The starting design is a 65-residue minibinder against the copper chaperone PCu(A)C from Thermanaerothrix. None of the binders here has been made or tested, and their structures and binding outcomes are all computed.

Target sequence: MLTSSSSHDSHSMNPQAESTETTSTAVYMVIRNLGRTPDRLVEVSTDMAAKSEIHQTVRSGDMMQMQPISALEIPPQGEVRLEPGGYHIMLMGLRQSLRVGDSLILTLNFEKSGRVEVKVTVRQP

Starting binder: QKKYRLYFVFRDKNGKTKKYPVPKNFFGESFEKYVKGNIIVEYAILYVFPDANSDFFIQFKLEEQ

Predicted structure:
């Protein structure tokens, strides 16, 4: 039983029984570096999630498991593809449900290039 | 030789494990790009699954074909 409510009579309102569980989802993208030196994605953030992490996928038998990494190197004159089965950005504790047609702003912090805001488009497969 | 297919794996609203094949042309055509210095970001997308519970985990499964 959750006991974080105040002493108000209106606490425990049943219509707000939407889950307090966190919702996690993955963001995919392609990151290209046109420069002559490597850059690194070192932080991601959004107002739409409690936590954002850079993850890689590691094979374990016939399943793949996700694990966080602290930074993602973007090779000079190259690219990194964040795609299913590889790297992705994990958003945890989404503050609202997402539906096809929604978007959110994700801030990517690159060690050398600085911050860029990208609009993430919600799609269905 | 062996071939593998990648699947999204998630729980549906009844707690049942479901899988959905990852499309081979996952990104499709580029429609937006974001530039900062020498960095270009394209295809920033997030998938939702119509059967998925909002409180589920996503895993990937390789299946031999």
């Amino acid at each position: 039983m959750l006991t974080s409510s105040s002493s108000h009579d209106s606490h425990s309102m049943n219509p707000q029984a939407e889950s307090t569980e966190t919702t996690s989802t993955a963001v995919y993208m392609v990151i290209r570096n046109l420069g002559r030196t490597p850059d690194r994605l070192v932080e991601v953030s959004t107002d739409m999630a409690a936590k954002s992490e850079i993850h890689q996928t590691v094979r374990s038998g016939d399943m793949m498991q996700m694990q966080p990494i602290s930074a993602l190197e973007i090779p000079p004159q190259g690219e990194v593809r964040l795609e299913p089965g590889g790297y992705h950005i994990m958003l945890m504790g989404l503050r609202q449900s997402l539906r096809v047609g929604d978007s959110l702003i994700l801030t990517l912090n690159f060690e050398k290039s600085g911050r860029v805001e990208v609009k993430v488009t919600v799609r269905q497969p | 030789q062996k071939k593998y297919r990648l699947y999204f794996v998630f729980r549906d609203k009844n707690g049942k494990t479901k899988k959905y094949p990852v499309p081979k042309n996952f990104f499709g055509e580029s429609f937006e790009k974001y530039v900062k210095g020498n960095i270009i970001v394209e295809y920033a997308i997030l998938y939702v699954f119509p059967d998925a519970n909002s409180d589920f985990f996503i895993q990937f499964k390789l299946e031999e074909q």

The binder sits on the target mainly by pairing strands with it. Binder residues 38 to 45 run along target Tyr28 to Leu34, with binder Ile39 and Val41 facing a hydrophobic surface that includes target Met29, Ile31 and Phe110. Binder residues 44 to 48 also pair with target Thr121 to Arg123, and binder residues 60 to 62 with target Asp62 to Met64. A binder loop carrying Phe26 and Phe27 covers target Tyr28, Val30 and Pro84.

Each variant is compared with the parent, meaning the best design up to that point.

## Variant 1

The predicted effect of Val22Phe + Tyr47Trp + Phe60Lys on binding is detrimental. Binder Phe60 lies against target Met64, Met66, Pro84 and Gly85. Lysine keeps only Met64, loses the backbone hydrogen bond to it, and brings a positive charge near target Arg59. That may outweigh the new contacts of binder Trp47 with target Ala26, Tyr28 and Gln124. Binder position 22 still touches target Pro84. The parent stays.

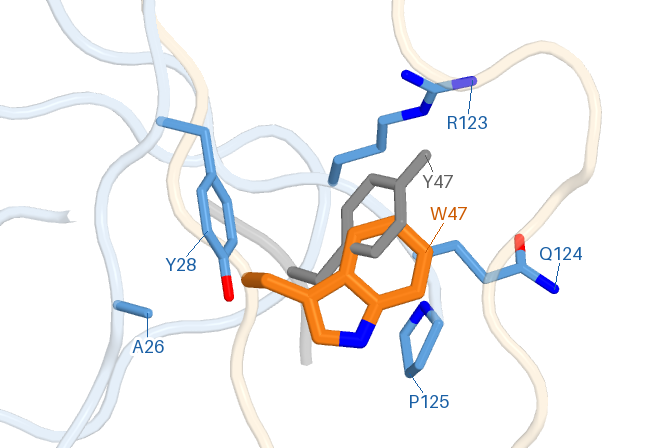
Tyr47Trp, with the old side chain in gray, the new one in orange, and target residues including Tyr28, Arg123 and Pro125 in blue. In every panel, a dashed line is a polar contact in that particular model; some don't hold up in repeat predictions, and the text doesn't count them.

## Variant 2

Phe8His + Phe27Arg + Glu32Trp is worth a look, because it is predicted to impair binding severely. Binder Phe27 covers target Tyr28, Met29, Val30, Arg81 and Glu83, whereas arginine finds no lasting partner. Removing the ring from this patch is the likeliest cost. Binder His8 gains a hydrogen bond to target Tyr28, and binder Trp32 stays off the target. Nothing is kept.

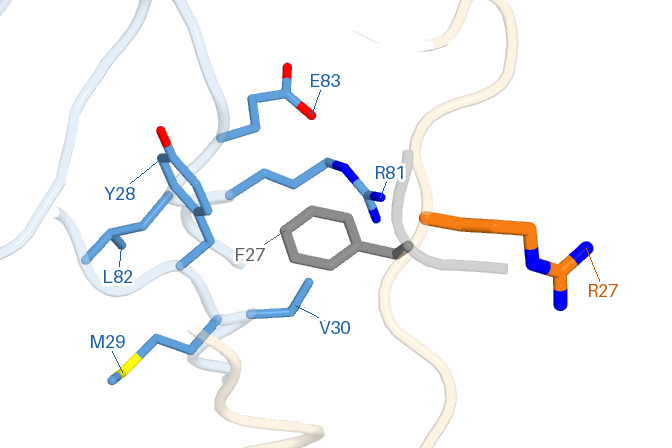
Phe27Arg beside target Tyr28 to Val30 and Arg81 to Glu83.

## Variant 3

In the Phe27Trp + Ile40Glu + Ile45Leu variant, the binder's modelled hold on the target is about unchanged. Tryptophan covers most of the same patch as phenylalanine, suggesting that another large ring can serve. Binder Glu40 and Leu45 retain the backbone hydrogen bonds to target Arg32 and Tyr28, respectively. The parent remains.

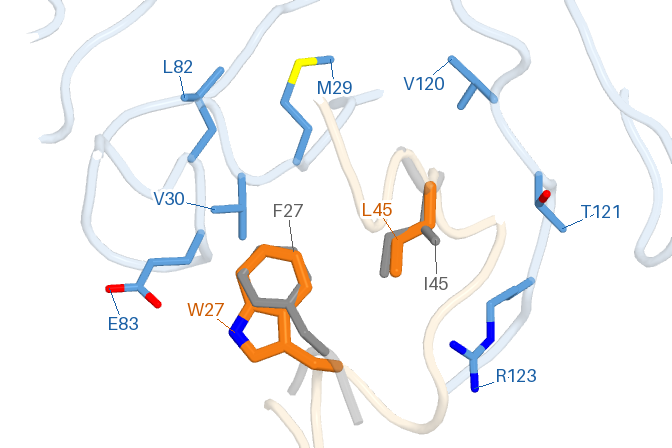
Phe27Trp + Ile45Leu with target Met29, Val30, Glu83 and Arg123.

## Variant 4

Leu6Tyr + Phe26Gln + Asp55Glu probably impairs binding, according to the prediction. Binder Leu6 rests on target Pro84 and Gly85, but the larger tyrosine settles nowhere on the target. Binder Gln26 keeps target Pro84 and loses Tyr28, while position 55 only grazes the surface before and after. Reduced nonpolar contact may be responsible, and the substitutions are dropped.

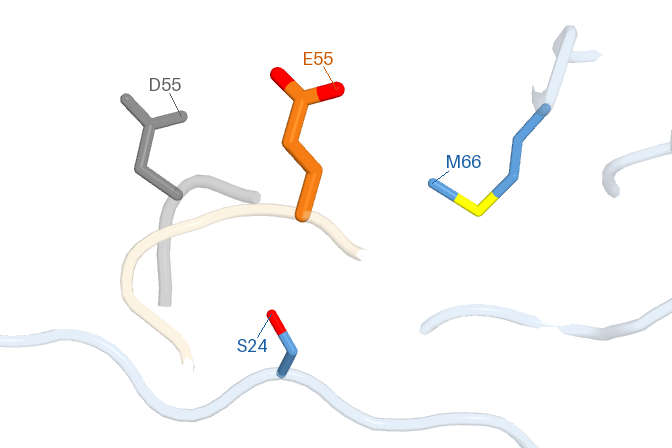
Asp55Glu near target Ser24 and Met66, with the old binder laid onto the new pose.

## Variant 5

Against the parent, Ile39Trp + Val41Tyr + Gln59Phe likely loses heavily on predicted binding. The variant cannot be placed reliably on the target, so its contacts are unknown. In the parent, Ile39 and Val41 fit against target Ile31 and its neighbours, and bulky rings there could plausibly force the paired strands apart. The parent stays.

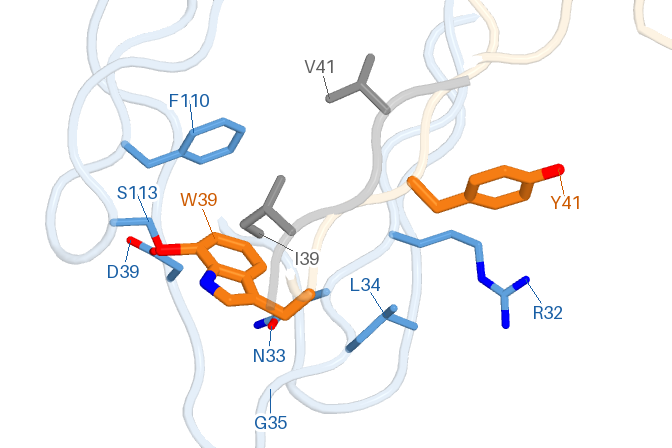
Ile39Trp + Val41Tyr with target Asn33, Leu34, Phe110 and Ser113.

## Variant 6

The computed effect of Lys36Asp + Ile39Gln + Leu46Val on binding is strongly detrimental. Binder Gln39 forms hydrogen bonds with target Asn33, Asp39 and Ser113 but leaves Ile31. The shorter binder Val46 touches target Val120 and no longer reaches Leu98, and binder Asp36 loses the lysine's bond to the backbone of target Arg115. The new polar bonds seem a poor exchange for these losses, and none of the substitutions is kept.

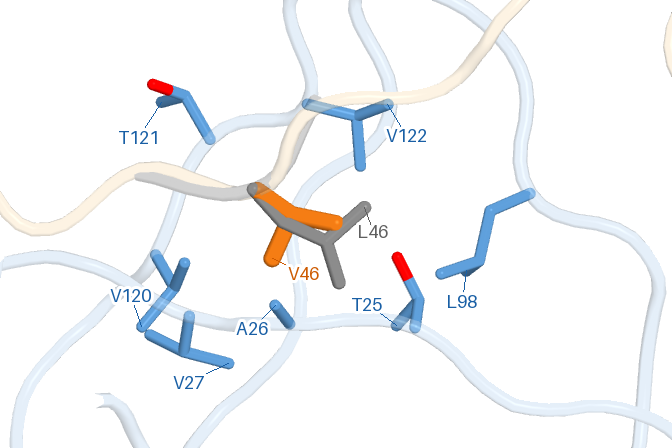
Leu46Val among target Thr25, Val27, Leu98, Val120 and Val122.

## Variant 7

Ile40Val + Tyr43Asn + Ser54Ala is of interest because it hardly moves predicted binding. Binder Val40 meets target Arg32 and Leu34 just as isoleucine does. Binder Asn43 gives up target Val30, and Ala54 loses a backbone hydrogen bond to target Thr23, so both contacts appear dispensable. The parent is retained.

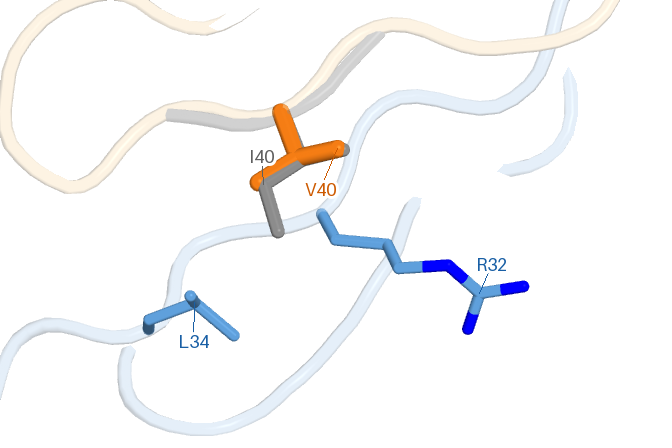
Ile40Val beside target Arg32 and Leu34.

## Variant 8

In the Gly37Asp + Ala44Val + Phe57Pro variant, the binder's hold on the target is predicted to be stronger. Binder Val44 keeps alanine's contacts with target Met29 and Val120 and its backbone bond to Thr121, and also reaches target Val118. The added methyl groups may fill spare hydrophobic space. Binder Asp37 newly touches target Ser113 and could contribute too, while position 57 remains off the interface. All three substitutions pass into the new parent.

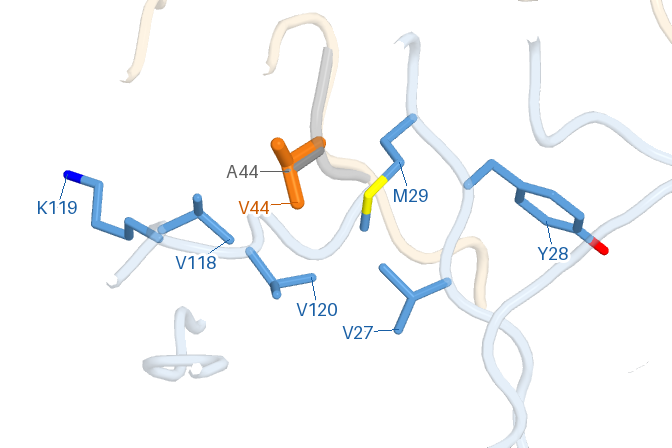
Ala44Val among target Met29, Val118 and Val120.

## Variant 9

Tyr20Thr + Val22Ile + Tyr34Glu probably weakens binding as modelled. Binder Tyr34 lies across target Val118 and Lys119, but glutamate holds only Val118 and forms no salt bridge with the lysine. The ring's broad surface may matter more here than an opposite charge. Binder positions 20 and 22 keep touching target Pro125 and Pro84, respectively. The parent stays.

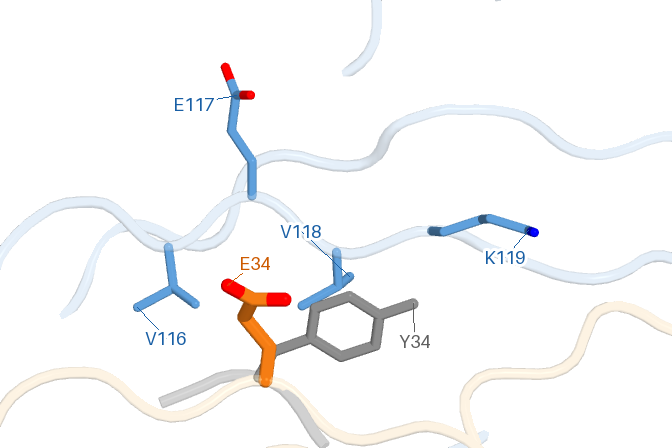
Tyr34Glu alongside target Val116 to Lys119.

## Variant 10

Against the parent, Ile45Phe + Phe56Ser + Gln59Phe likely ties on computed binding. Binder Phe45 keeps the backbone bond to target Tyr28 and extends its side-chain contact from target Arg123 to Tyr28 and Thr121. Binder Phe59 settles on target Met63, and position 56 has no lasting contact either way. The contacts do not explain why the added surface brings no clear gain. Nothing is carried forward.

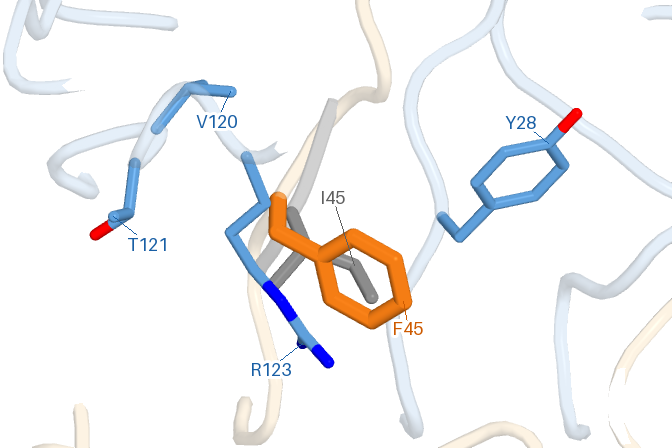
Ile45Phe with target Tyr28, Thr121 and Arg123.

## Variant 11

The expected effect of Val22Ser + Glu32Tyr + Glu42Asp on binding is severely detrimental. In the parent, Glu42 forms a salt bridge with target Arg32. Aspartate, one carbon shorter, loses that bridge while keeping the backbone bond to target Val30. Binder Ser22 only brushes target Pro84, where valine sits firmly, and binder Tyr32 finds no partner. Either loss could matter, and the parent remains.

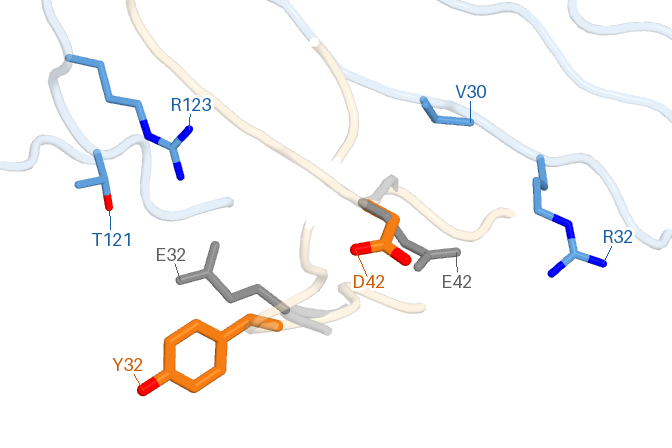
Glu42Asp + Glu32Tyr with target Val30, Arg32, Thr121 and Arg123.

## Variant 12

Phe27Tyr + Val44Ala + Gln59Tyr deserves a look, because it is predicted to impair binding. Returning binder position 44 to alanine removes its contact with target Val118, which fits a useful role for valine. However, binder Tyr27 also trades contacts with target Tyr28, Arg81 and Glu83 for hydrogen bonds to Leu82 and Arg123, so the cost cannot be assigned to one site. Binder position 59 still just grazes target Met63. The parent stays.

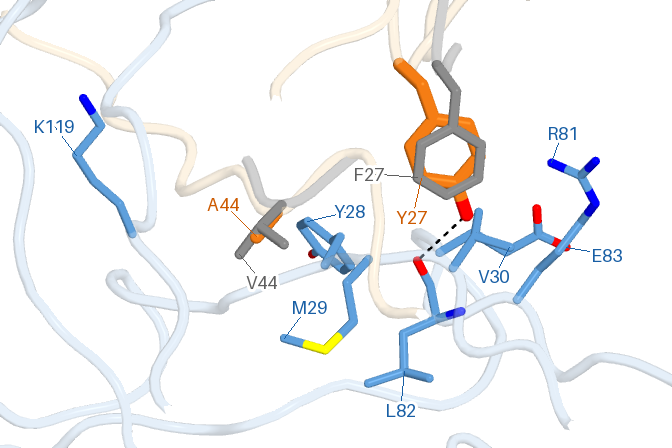
Phe27Tyr + Val44Ala with target Tyr28 to Val30 and Arg81 to Glu83.

## Variant 13

In the Phe26Pro + Ile45Phe + Phe60Leu variant, the binder's computed hold on the target is stronger. Binder Pro26 leaves target Tyr28 and Pro84, and its backbone accepts a hydrogen bond from target Arg123. Binder Phe45 again spreads over target Tyr28, Thr121 and Arg123. Binder Leu60 lets go of target Met66 and Pro84 but preserves both packing and backbone pairing with Met64.

Since Ile45Phe was also part of a tie in variant 10, the gain may depend on its companions, perhaps through proline stiffening the loop. This variant becomes the parent.

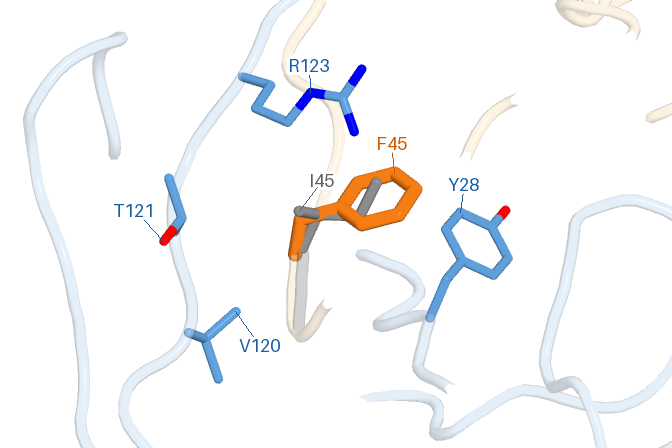
Ile45Phe beside target Tyr28, Val120, Thr121 and Arg123.

## Variant 14

Arg11Leu + Tyr43Lys + Ser54Pro probably makes little difference to predicted binding. Binder position 11 is off the interface, and Lys43 touches target Val30 as tyrosine does. Binder Pro54 loses the parent's backbone hydrogen bond to target Thr22, again suggesting that this loop contributes little. The parent is unchanged.

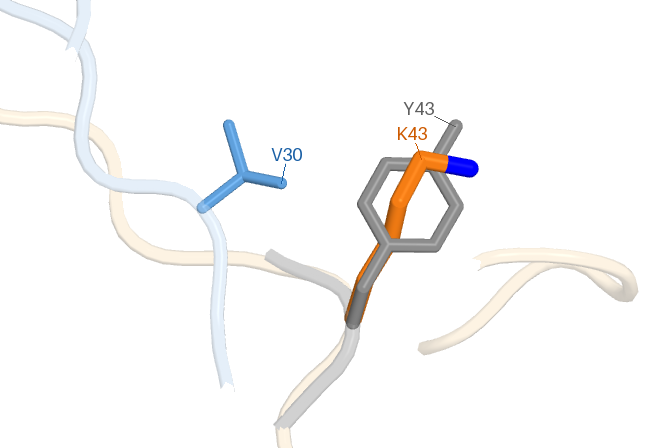
Tyr43Lys next to target Val30.

## Variant 15

Against the parent, Lys3Ser + Lys18Arg + Ser54Lys likely comes out level on modelled binding. Binder positions 3 and 18 make no lasting contact before or after. Binder Lys54 swaps the backbone bond to target Thr22 for a hydrogen bond to target Ser97, apparently an even trade. None is kept.

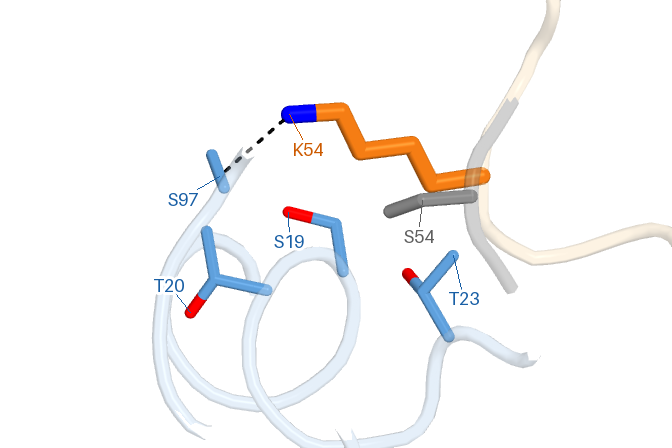
Ser54Lys with target Ser19, Thr20, Thr23 and Ser97.

## Variant 16

The predicted effect of Leu6Arg + Tyr43Gln + Phe45Asn on binding is strongly detrimental. Binder Asn45 keeps its backbone pairing but no longer covers target Tyr28 and Thr121, and neighbouring binder Val44 loses its backbone bond to that threonine. A small polar side chain may support this junction of strands poorly. Binder Arg6 also shifts from target Met64 to Pro84 and may share the cost, while binder Gln43 still touches target Val30. The parent stays.

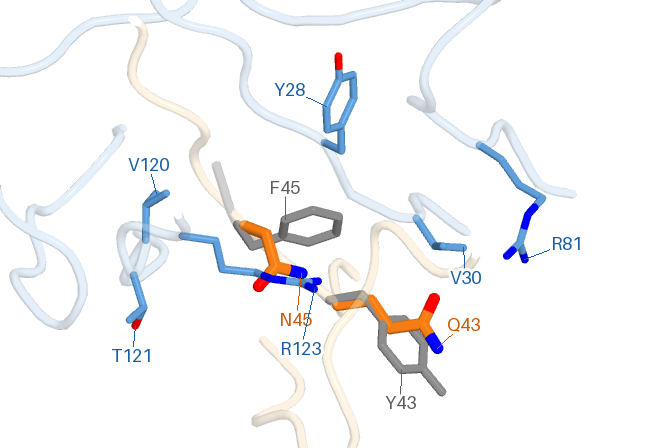
Phe45Asn + Tyr43Gln with target Tyr28, Val30, Thr121 and Arg123.

## Variant 17

Pro26Glu + Phe27Lys + Ile39Thr is worth noting, because it is expected to impair binding. Binder Glu26 gains a salt bridge with target Arg123, but binder Lys27 abandons the patch around target Met29 and Val30, as arginine did. Binder Thr39 keeps target Phe110 and bonds to Ser113 while losing Ile31, Asn33 and Asp39. Polar gains again seem not to repay lost packing, and the parent remains.

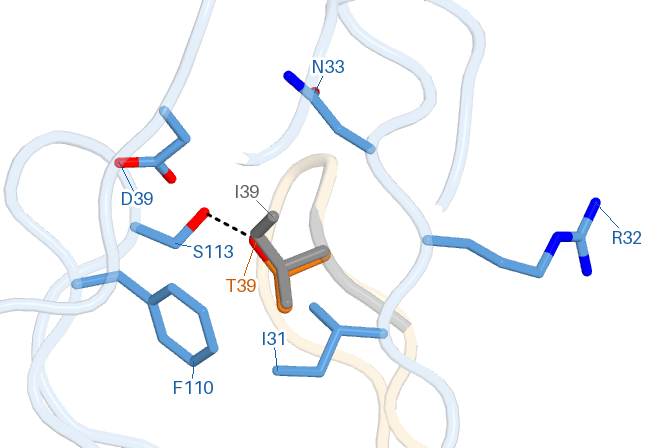
Ile39Thr among target Ile31, Asn33, Phe110 and Ser113.

## Variant 18

In the Ile40Ala + Leu46His + Phe56Asp variant, the binder's predicted hold on the target is weaker. Binder His46 forms hydrogen bonds with target Thr25 and Ala26 but loses Val27 and Val120, suggesting that a polar ring suits this hydrophobic site less well than leucine. Binder Ala40 keeps its backbone bond but loses side-chain contact with target Arg32 and Leu34. Binder Asp56 stays clear of the target. The substitutions are dropped.

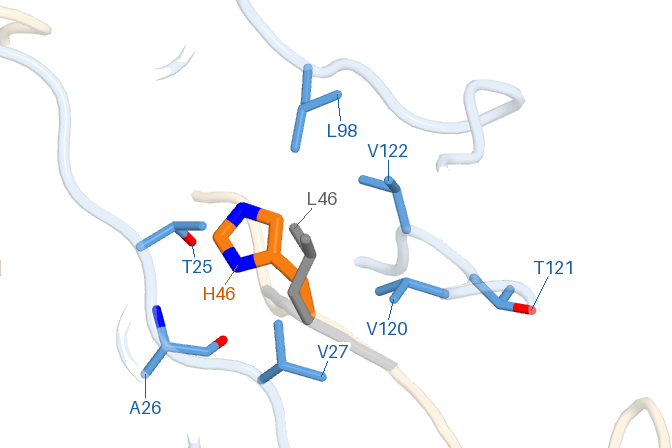
Leu46His among target Thr25, Val27, Leu98, Val120 and Val122.

## The resulting design

The best design overall is variant 13, which carries Phe26Pro + Gly37Asp + Ala44Val + Ile45Phe + Phe57Pro + Phe60Leu. It is predicted to bind far better than the starting design, and its interface is modelled with confidence.

Final binder: QKKYRLYFVFRDKNGKTKKYPVPKNPFGESFEKYVKDNIIVEYVFLYVFPDANSDFPIQLKLEEQ

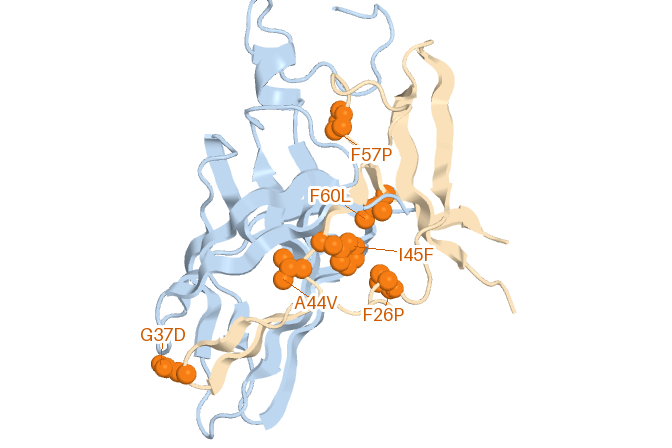
The whole final complex, with the target in pale blue, the binder in pale orange, and side chains that differ from the start as orange spheres.

## What this target wants

The predictions favor a binder that pairs its backbone with target residues 28 to 34, 121 to 123 and 62 to 64, and covers the adjoining surfaces with well-fitted nonpolar side chains. Because substitutions always came in groups, the preferences at single positions are inferences.

On the binder, the favored core is Ile39 and Val41 against target Ile31 and Phe110, Val44 against target Met29, Val118 and Val120, and Leu46 against target Val27, Leu98 and Val122. Binder position 27 does best with phenylalanine or tryptophan, and position 45 with a sizeable hydrophobic residue, with Phe45 favored alongside Pro26 and Leu60. The predictions also support keeping binder Val22 and Tyr34, and Glu42 for its reach to target Arg32. Binder positions 43 and 54 accept varied side chains, and position 40 tolerates valine or glutamate.

The predictions disfavor positive charges at binder positions 27 and 60, bulky rings at 39 and 41 together, and polar replacements at 39, 45 and 46. Across these variants, a new side-chain hydrogen bond or salt bridge does not appear to make up for lost hydrophobic packing at the core of the interface.